# Substitutions in a nanobody against HypA

The target is the hydrogenase maturation factor HypA from Bacillota.

Target sequence: MHEISVLYEVVKLAEEIAMKNNVKRIDSISIEVGELSGILPVFLEKYYPVVVENKEILKSSTLLIQNVPGEALCRECHSLYNVMKNEGKCPRCQSRNKTILGGREFVLKNIMFRESD

Starting nanobody, numbered sequentially along the chain: EVQLVESGGGLVQPGGSLTLSCAASGFFFVIFYMAWYRQAPGKKRELVAGISALGGTNYADSVKGRFTISRDNAKNSVYLQMNSLRAEDTAVYYCAAGGVRIGSSAFVPDYWGQGTLVTVSS

The two are predicted to dock like this:
Amino acid sequence: MHEISVLYEVVKLAEEIAMKNNVKRIDSISIEVGELSGILPVFLEKYYPVVVENKEILKSSTLLIQNVPGEALCRECHSLYNVMKNEGKCPRCQSRNKTILGGREFVLKNIMFRESD
Amino acid sequence: EVQLVESGGGLVQPGGSLTLSCAASGFFFVIFYMAWYRQAPGKKRELVAGISALGGTNYADSVKGRFTISRDNAKNSVYLQMNSLRAEDTAVYYCAAGGVRIGSSAFVPDYWGQGTLVTVSS
């Protein structure tokens, strides 16, 4: 599953960053998921616990997901629009000829470390 | 929220050195890709140097061998050591921070500092 492999890449990177900074426990991982990335947040949430269950540094950690809108500029009439909400058609002129401005990416934004109590 | 505050700019003679500092602050420990950009009068902003959360560095060709980027994650700070300064290094220098695209090495800044002016003049 594409979401599972992406999660393993995120977790691997988070673990490497944590180890370099002498961190023993990660509290959360924050990611941005583009609407046009082909990655569904619901499956990321479903699989995250399974991916991290045997990783002590990530035990009880939370995955924080921010959705990023898929936006386009119509090449015919230059209207800005959300691709998903309009099924890939410009709402003004119905053209499918567009330039994607954002929402194609999957980004590790940060990792947050739990303070010792 | 992340805030970036640059310091260390000023007037320096050609061949001189300066160290720029960027202090980052936020609510949680945040590990970003960090970079220095610069914008000279009449020119577009350009990347000068970047450093990953894991310590990997990259430099613009125009500054290789003269500038060194470093970071101190314990102090949430990034530094730019600028040596052998030239008149063409005159610019406003900006600290930037951003996330890491998975499957790509591309850096996209999410946060910017206010800038610190470096003037290289005899």
């Amino acid at each position: 599953m594409h979401e599972i492999s992406v999660l393993y890449e995120v977790v691997k990177l988070a673990e490497e960053i944590a180890m370099k900074n002498n961190v023993k426990r990660i509290d959360s991982i924050s990611i941005e998921v583009g609407e046009l990335s082909g990655i569904l947040p619901v499956f990321l949430e479903k699989y995250y616990p399974v991916v991290v269950e045997n990783k002590e540094i990530l035990k009880s950690s939370t995955l924080l997901i921010q959705n990023v809108p898929g936006e386009a500029l119509c090449r015919e009439c230059h209207s800005l629009y959300n691709v998903m909400k309009n099924e890939g058609k410009c709402p003004r002129c119905q053209s499918r000829n567009k330039t994607i401005l954002g929402g194609r990416e999957f980004v590790l934004k940060n990792i947050m470390f739990r303070e010792s109590d | 929220e992340v805030q970036l505050v640059e310091s260390g700019g000023g007037l320096v003679q050609p061949g001189g050195s300066l160290t720029l500092s960027c202090a980052a602050s936020g609510f949680f420990f945040v590990i970003f890709y960090m970079a220095w950009y610069r914008q000279a009068p009449g020119k577009k902003r350009e990347l000068v140097a970047g450093i990953s959360a894991l310590g990997g560095t990259n430099y613009a060709d125009s500054v290789k061998g003269r500038f060194t980027i470093s970071r101190d994650n314990a102090k949430n700070s990034v530094y730019l050591q600028m040596n052998s300064l030239r008149a063409e290094d005159t610019a406003v220098y900006y600290c930037a921070a951003g996330g890491v695209r998975i499957g790509s090495s591309a850096f996209v800044p999410d946060y910017w500092g206010q800038g610190t002016l470096v003037t290289v003049s005899s």

Every structure and outcome here is a computed prediction, with nothing measured in a lab.

## V100→S and D110→L

It seems from the prediction that V100→S and D110→L, placed together in CDR3 of the starting design, are unfavorable to binding. Beforehand, the binder's V100 rests against target L13 and shares a backbone hydrogen bond with target L108, while its D110 forms a salt bridge with target K109.

The variant has no reliable modelled pose, so its contacts are unknown. Losing either a nonpolar side chain or a charge pair could be responsible. The starting design remains the reference, the best design so far and the basis for the next variant.

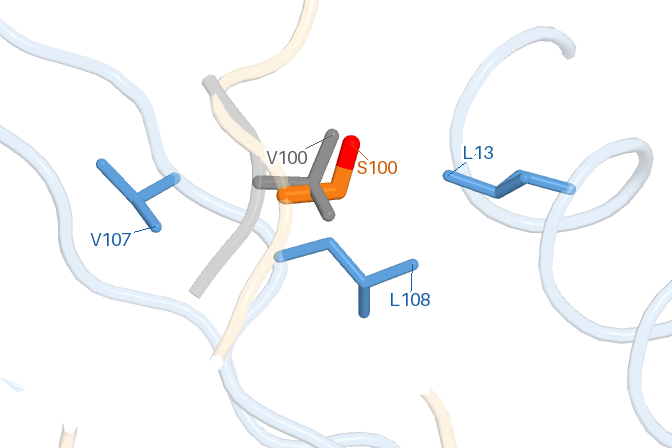
V100→S near target L13, V107 and L108, with the old side chain in gray, the new one in orange and target residues in blue. In every panel, a dashed line is a polar contact in that particular model; only those that persist from model to model count as bonds in the text.

## G99→S

As far as predicted binding goes, G99→S in CDR3 is beneficial. Glycine only grazes target V107 and L108, and serine adds an equally light touch on target K109. Over in CDR1, the binder's F28 gains packing against target I111 and F113.

The serine's own contacts explain little, though replacing a flexible glycine may help settle the loop. This variant becomes the reference.

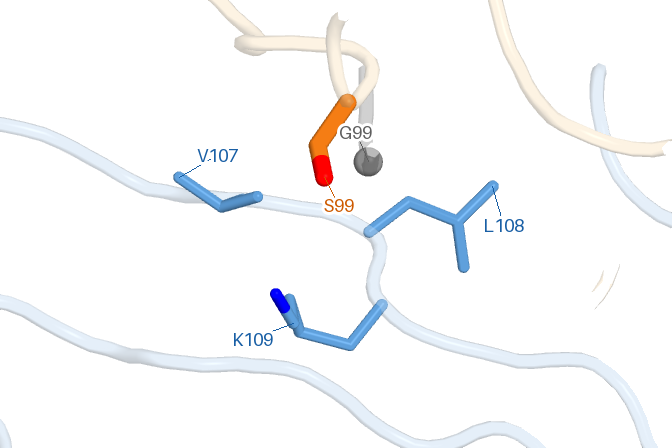
G99→S beside target V107, L108 and K109.

## S99→H and G103→R

Two changes are made to the binder's CDR3: S99→H and G103→R. The predicted outcome for binding is a large improvement. H99 packs against target V107 and K109, which serine only brushes. Where G103 has no lasting contact, R103 hydrogen-bonds to target S5, lies against V6 and E9, and forms a salt bridge with E9. The binder's F28 loses contact with target N110, and its I31 with target L108 and K109.

Both longer side chains reach more of the target, but this variant cannot divide the credit between them. Both are carried forward.

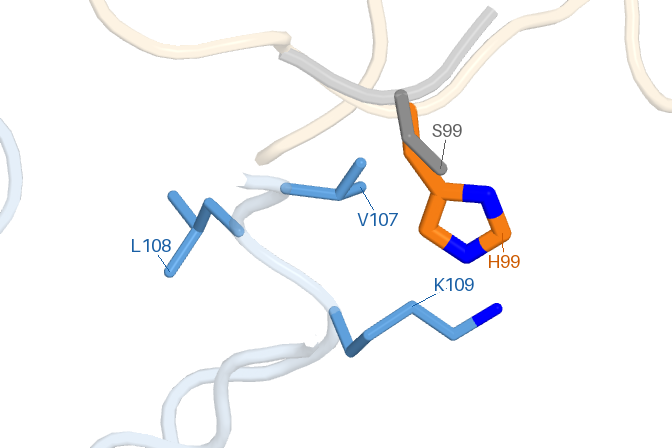
S99→H beside target V107, L108 and K109.

## I31→Y

With I31→Y in CDR1, the modelled association with the target seems to deteriorate sharply. Tyrosine keeps isoleucine's contacts with target I17, N110 and I111 and adds a hydrogen bond to N110. The binder's V30 and H99 also gain contacts, but its F28 comes away from target F113 and its I102 from target E9.

The ring may be too bulky for this spot between a target helix and strand, shifting the rest of the binder. An extra hydrogen bond does not guarantee a better fit, and the reference keeps I31.

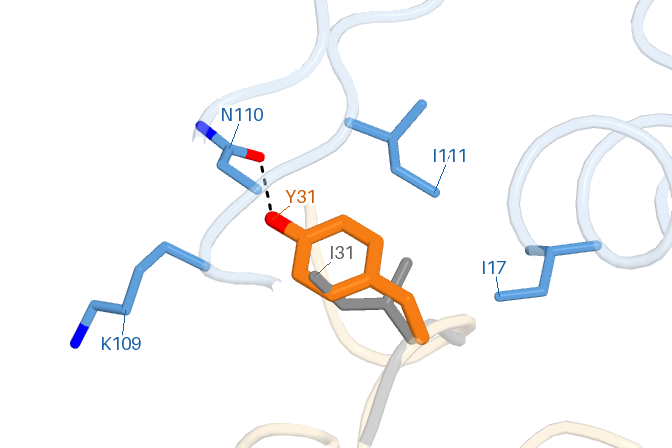
I31→Y among target I17, K109, N110 and I111.

## R103→L

Following R103→L in CDR3, the complex is predicted to be about equally stable. Leucine gives up arginine's contacts with target S5, V6 and E9, including the salt bridge, and leans on target F106 instead. The binder's I102 also loses target E9.

The salt bridge therefore looks dispensable, which hints that H99 supplies much of the earlier joint gain, although leucine's new packing could be compensating. R103 stays.

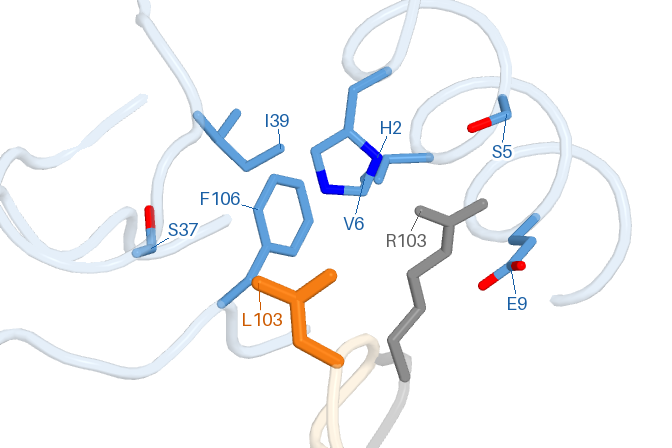
R103→L with target residues including S5, V6, E9 and F106.

## F28→N

The F28→N variant is predicted to bind the target more avidly than the reference. At this CDR1 position, phenylalanine lies against target I111 and F113. Asparagine instead hydrogen-bonds to target N110 and to the backbone of I111, while the binder's V30 picks up contact with target F113.

A small amide plausibly suits the polar groups of this target strand, with V30 taking over some of the nonpolar packing. N28 joins the reference.

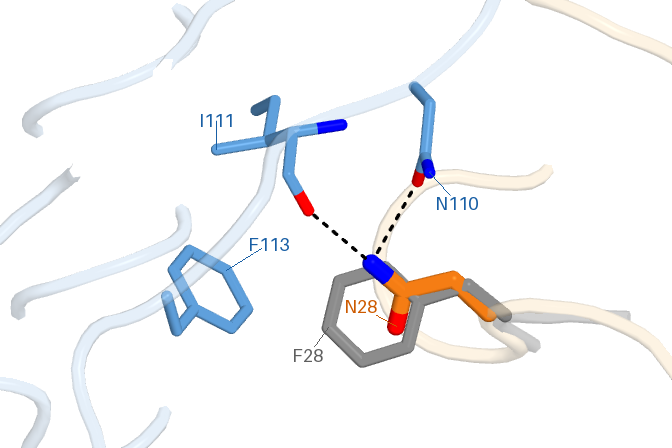
F28→N beside target N110, I111 and F113.

## V100→P

It seems that V100→P, when placed in CDR3 of the reference, is inconsequential for predicted binding. Proline trades valine's packing on target L13 for packing on target L108 and preserves the backbone hydrogen bond with L108. The binder's R101 gains contact with target V107.

Proline has no backbone NH but can still accept a hydrogen bond at its carbonyl, and like valine it is compact and nonpolar. That may be why it is tolerated. V100 is retained.

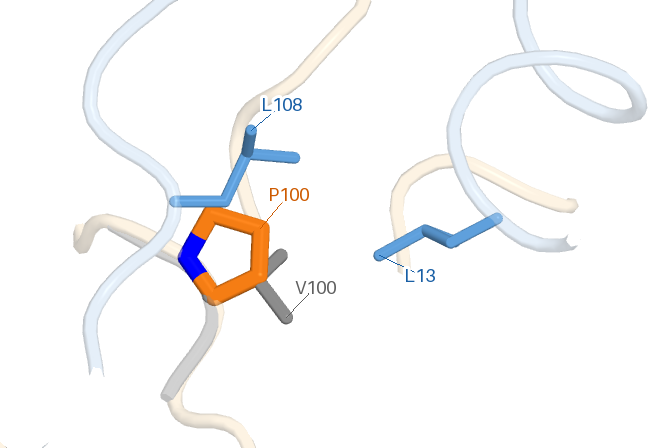
V100→P next to target L13 and L108.

## N28→Y

As far as binding the target goes, N28→Y is predicted to be highly detrimental. Tyrosine rests on target I111, but asparagine's hydrogen bonds to target N110 and the I111 backbone disappear.

Both aromatic residues tried here fare worse than asparagine, suggesting that a large ring is a poor replacement for well-placed polar contacts on this strand. The reference keeps N28.

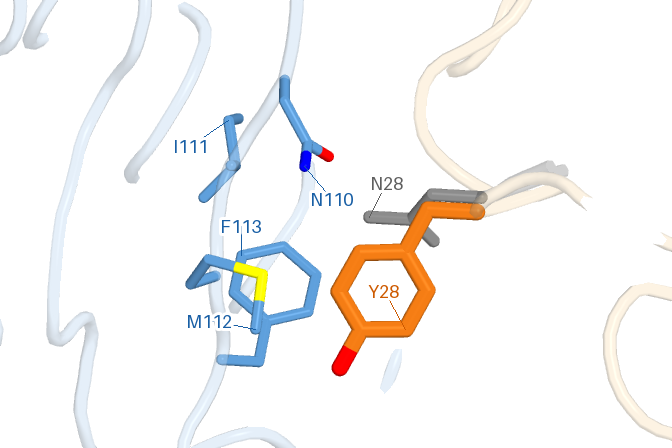
N28→Y alongside target N110, I111, M112 and F113.

## G56→K

A change is made to the binder's CDR2: G56→K. The computed outcome for binding is essentially no change. Neither glycine nor lysine makes a persistent contact with the target, so the added charge presumably has no partner within reach. The substitution is not kept.

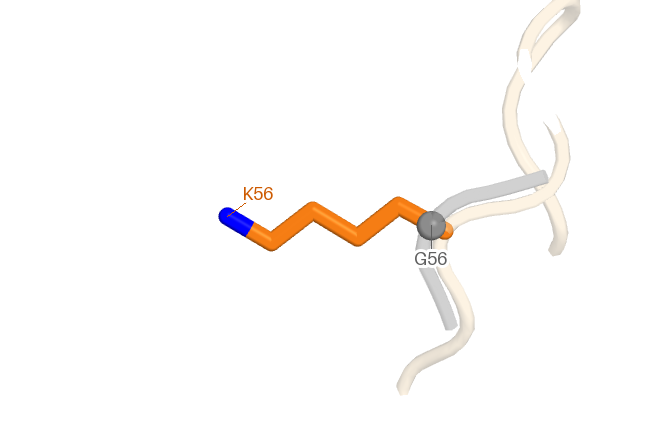
G56→K, with no target residue close enough to be drawn.

## V30→I

With V30→I in CDR1, the predicted association seems to hold. Valine sits against target N21 and F113, and isoleucine keeps both while extending to target I17.

There appears to be room for one more carbon, but little to gain from it. V30 remains in the reference.

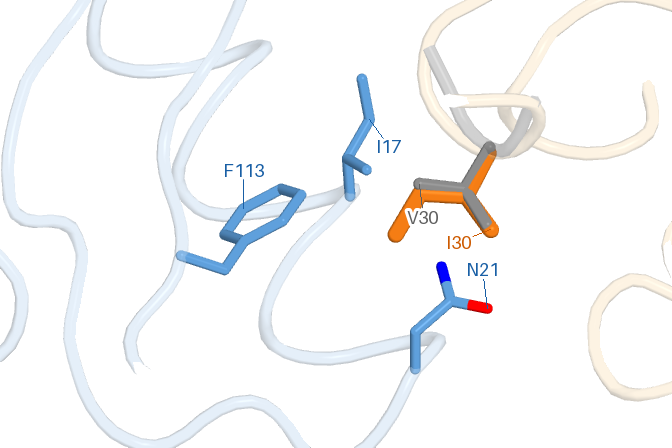
V30→I near target I17, N21 and F113.

## R103→N

Following R103→N, the modelled complex is about as stable as the reference. Arginine's contacts with target S5, V6 and E9 give way to hydrogen bonds with the backbone of target R104 and F106, plus packing on E105 and F106. The binder's I102 again loses target E9.

Charged, nonpolar and neutral polar side chains all perform similarly here, perhaps because each finds its own partners. R103 is left in place.

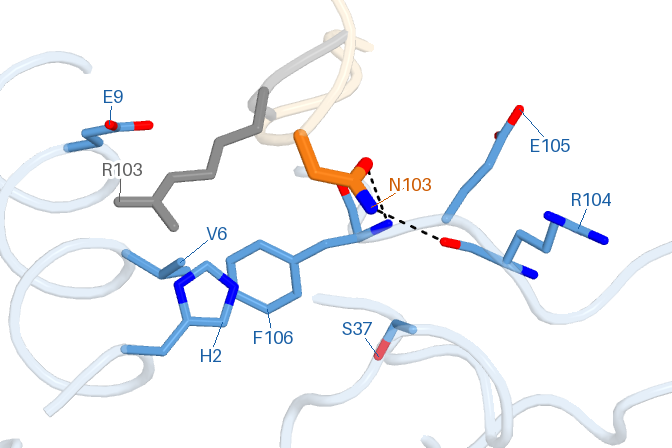
R103→N with target residues including V6, E9, R104, E105 and F106.

## I31→W and R101→W

It seems from the prediction that I31→W in CDR1 and R101→W in CDR3 are together very unfavorable to binding. In the reference, I31 nestles against target I17, N110 and I111, and R101 forms a salt bridge with target E105.

No dependable pose emerges for the variant. Crowding at position 31 would agree with the tyrosine result, but removing the charge at 101 may matter too. Neither substitution is carried forward.

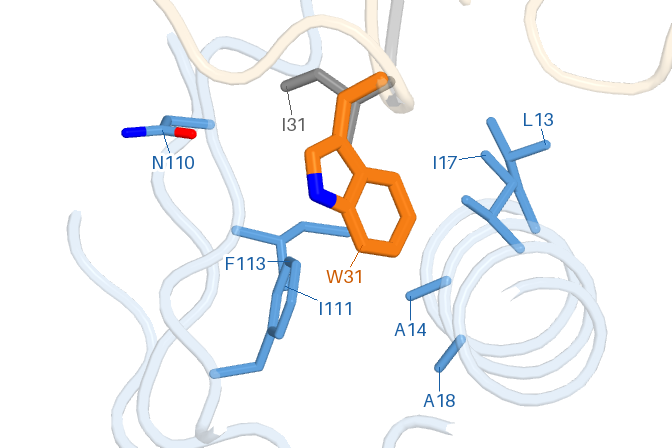
I31→W among target residues including L13, I17, N110 and I111.

## N28→M and I102→W

For predicted binding, the pairing of N28→M in CDR1 with I102→W in CDR3 is neutral. Methionine replaces asparagine's hydrogen bonds with packing on target I111 and F113. Tryptophan retains isoleucine's contacts with target E9, V10 and F106, reaches L13 and L108, and hydrogen-bonds to E9.

Nearby, the binder's R101 shifts its packing from target E105 to V107, and its R103 leaves target S5 and V6 for S37 and I39. The substitutions may each be harmless, or a gain may cancel a loss. The reference is unchanged.

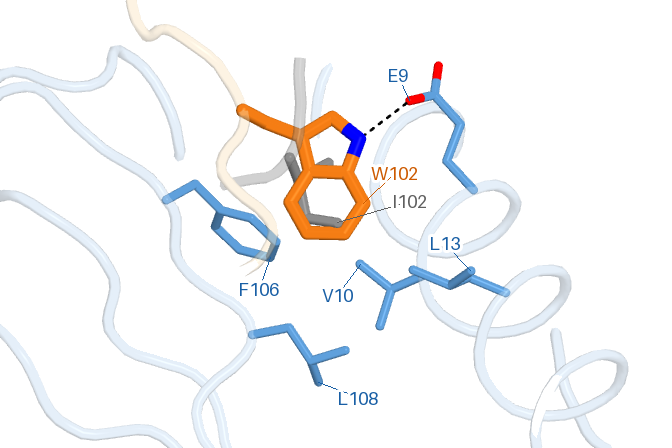
I102→W against target E9, V10, L13, F106 and L108.

## A53→Y

The binder receives A53→Y in CDR2, and the predicted outcome for binding is a decline. Alanine touches target I17, whereas tyrosine covers both L13 and I17. The binder's I31 gains target L108, but its L54 loses target L13, its I102 loses target E9, and its R103 loses the hydrogen bond to target S5.

The ring seems to take helix surface that a neighbor already uses, disturbing contacts farther along. A53 stays.

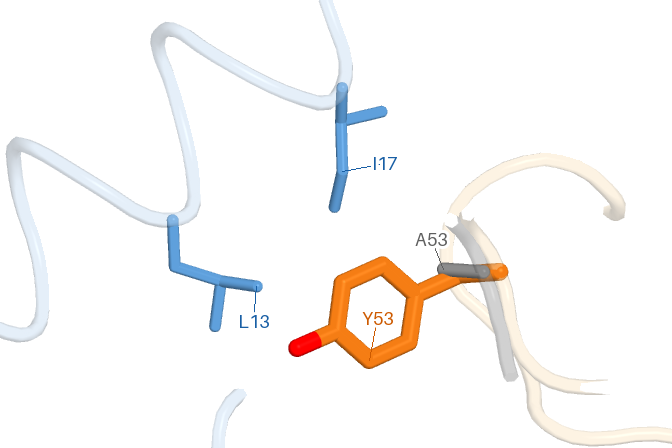
A53→Y beside target L13 and I17.

## R101→G

With R101→G in CDR3, the computed association seems to deteriorate greatly. Arginine lies along target E105 and pairs with its negative charge, while glycine offers only a faint contact with target F106.

The likely cost is the loss of both packing and the salt bridge, perhaps compounded by a looser backbone between two binder residues that hydrogen-bond to the target strand. R101 is retained.

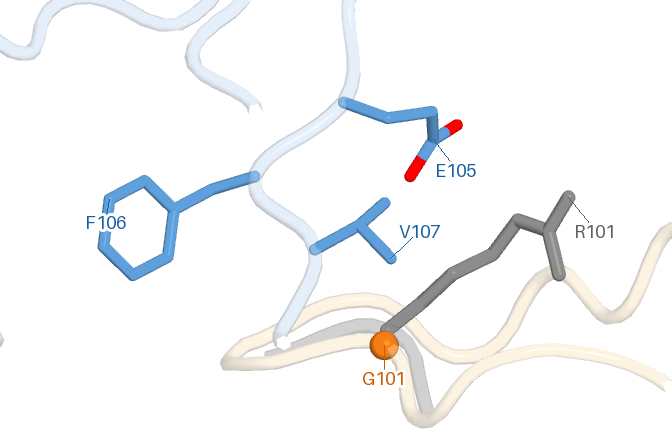
R101→G near target E105, F106 and V107.

## R101→E

Following R101→E, the complex is expected to be less stable. Glutamate packs against target E105, F106 and V107 and hydrogen-bonds to the F106 backbone, but the salt bridge is gone. The binder's V100 loses both target L13 and its backbone bond with target L108, while contacts also change at binder H99 and R103.

Placing a negative charge beside target E105 probably strains the loop. The remaining packing may explain why the decline is milder than with glycine. The reference keeps R101.

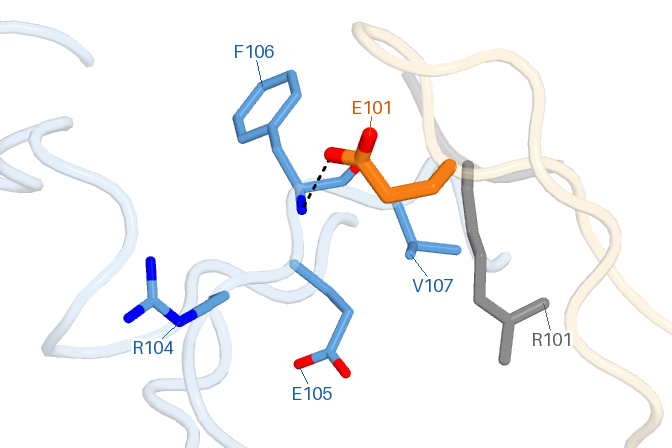
R101→E alongside target R104, E105, F106 and V107.

## I102→L

The I102→L variant is predicted to bind about as well as the reference. Leucine preserves the packing on target V10 and F106 and the backbone hydrogen bond with F106, but loses target E9. The binder's R103 also lets go of target S5 and E9.

This suggests that the nonpolar contacts and backbone pairing matter more than the contacts with target E9. I102 is kept.

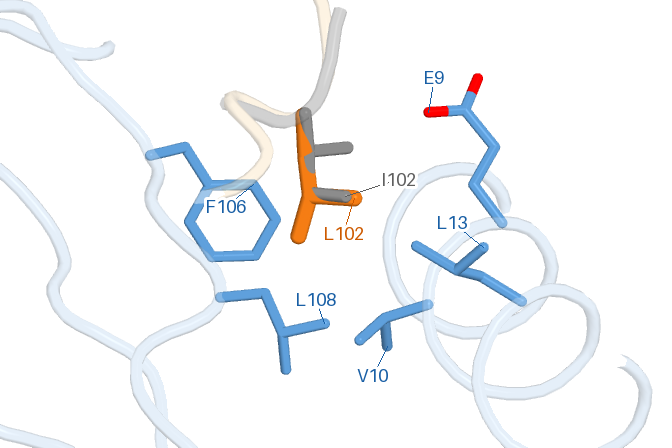
I102→L among target E9, V10, L13, F106 and L108.

## The final design and what HypA favors

The best design overall carries F28→N, G99→H (by way of serine) and G103→R. It is predicted to bind far better than the starting nanobody, and its interface is modelled with confidence.

Final sequence: EVQLVESGGGLVQPGGSLTLSCAASGFNFVIFYMAWYRQAPGKKRELVAGISALGGTNYADSVKGRFTISRDNAKNSVYLQMNSLRAEDTAVYYCAAGHVRIRSSAFVPDYWGQGTLVTVSS

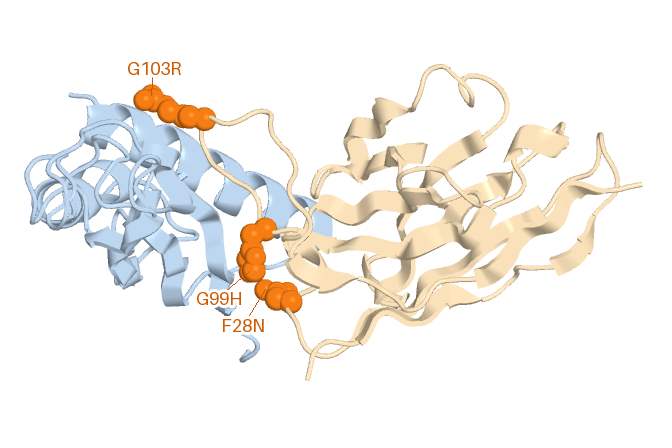
The final complex, with the target in pale blue, the binder in pale orange and the substituted side chains N28, H99 and R103 as orange spheres.

The predictions favor a CDR3 whose backbone pairs with target L108 and F106 through binder positions 100 and 102, both carrying nonpolar side chains: valine or proline at 100, isoleucine or leucine at 102. Between them, arginine is preferred at 101, facing target E105. Histidine at 99, against target V107 and K109, is a likely contributor, though it is never tested alone. Position 103 accepts arginine, leucine or asparagine.

In CDR1 and CDR2, the predictions favor asparagine at 28 for hydrogen bonding to target N110 and I111, with isoleucine at 31 and alanine at 53 fitting against target I17. Binder positions 30 and 56 tolerate the substitutions tried. The predictions argue against aromatic rings at 28, 31 and 53, glycine or glutamate at 101, and the combination of serine at 100 with leucine at 110.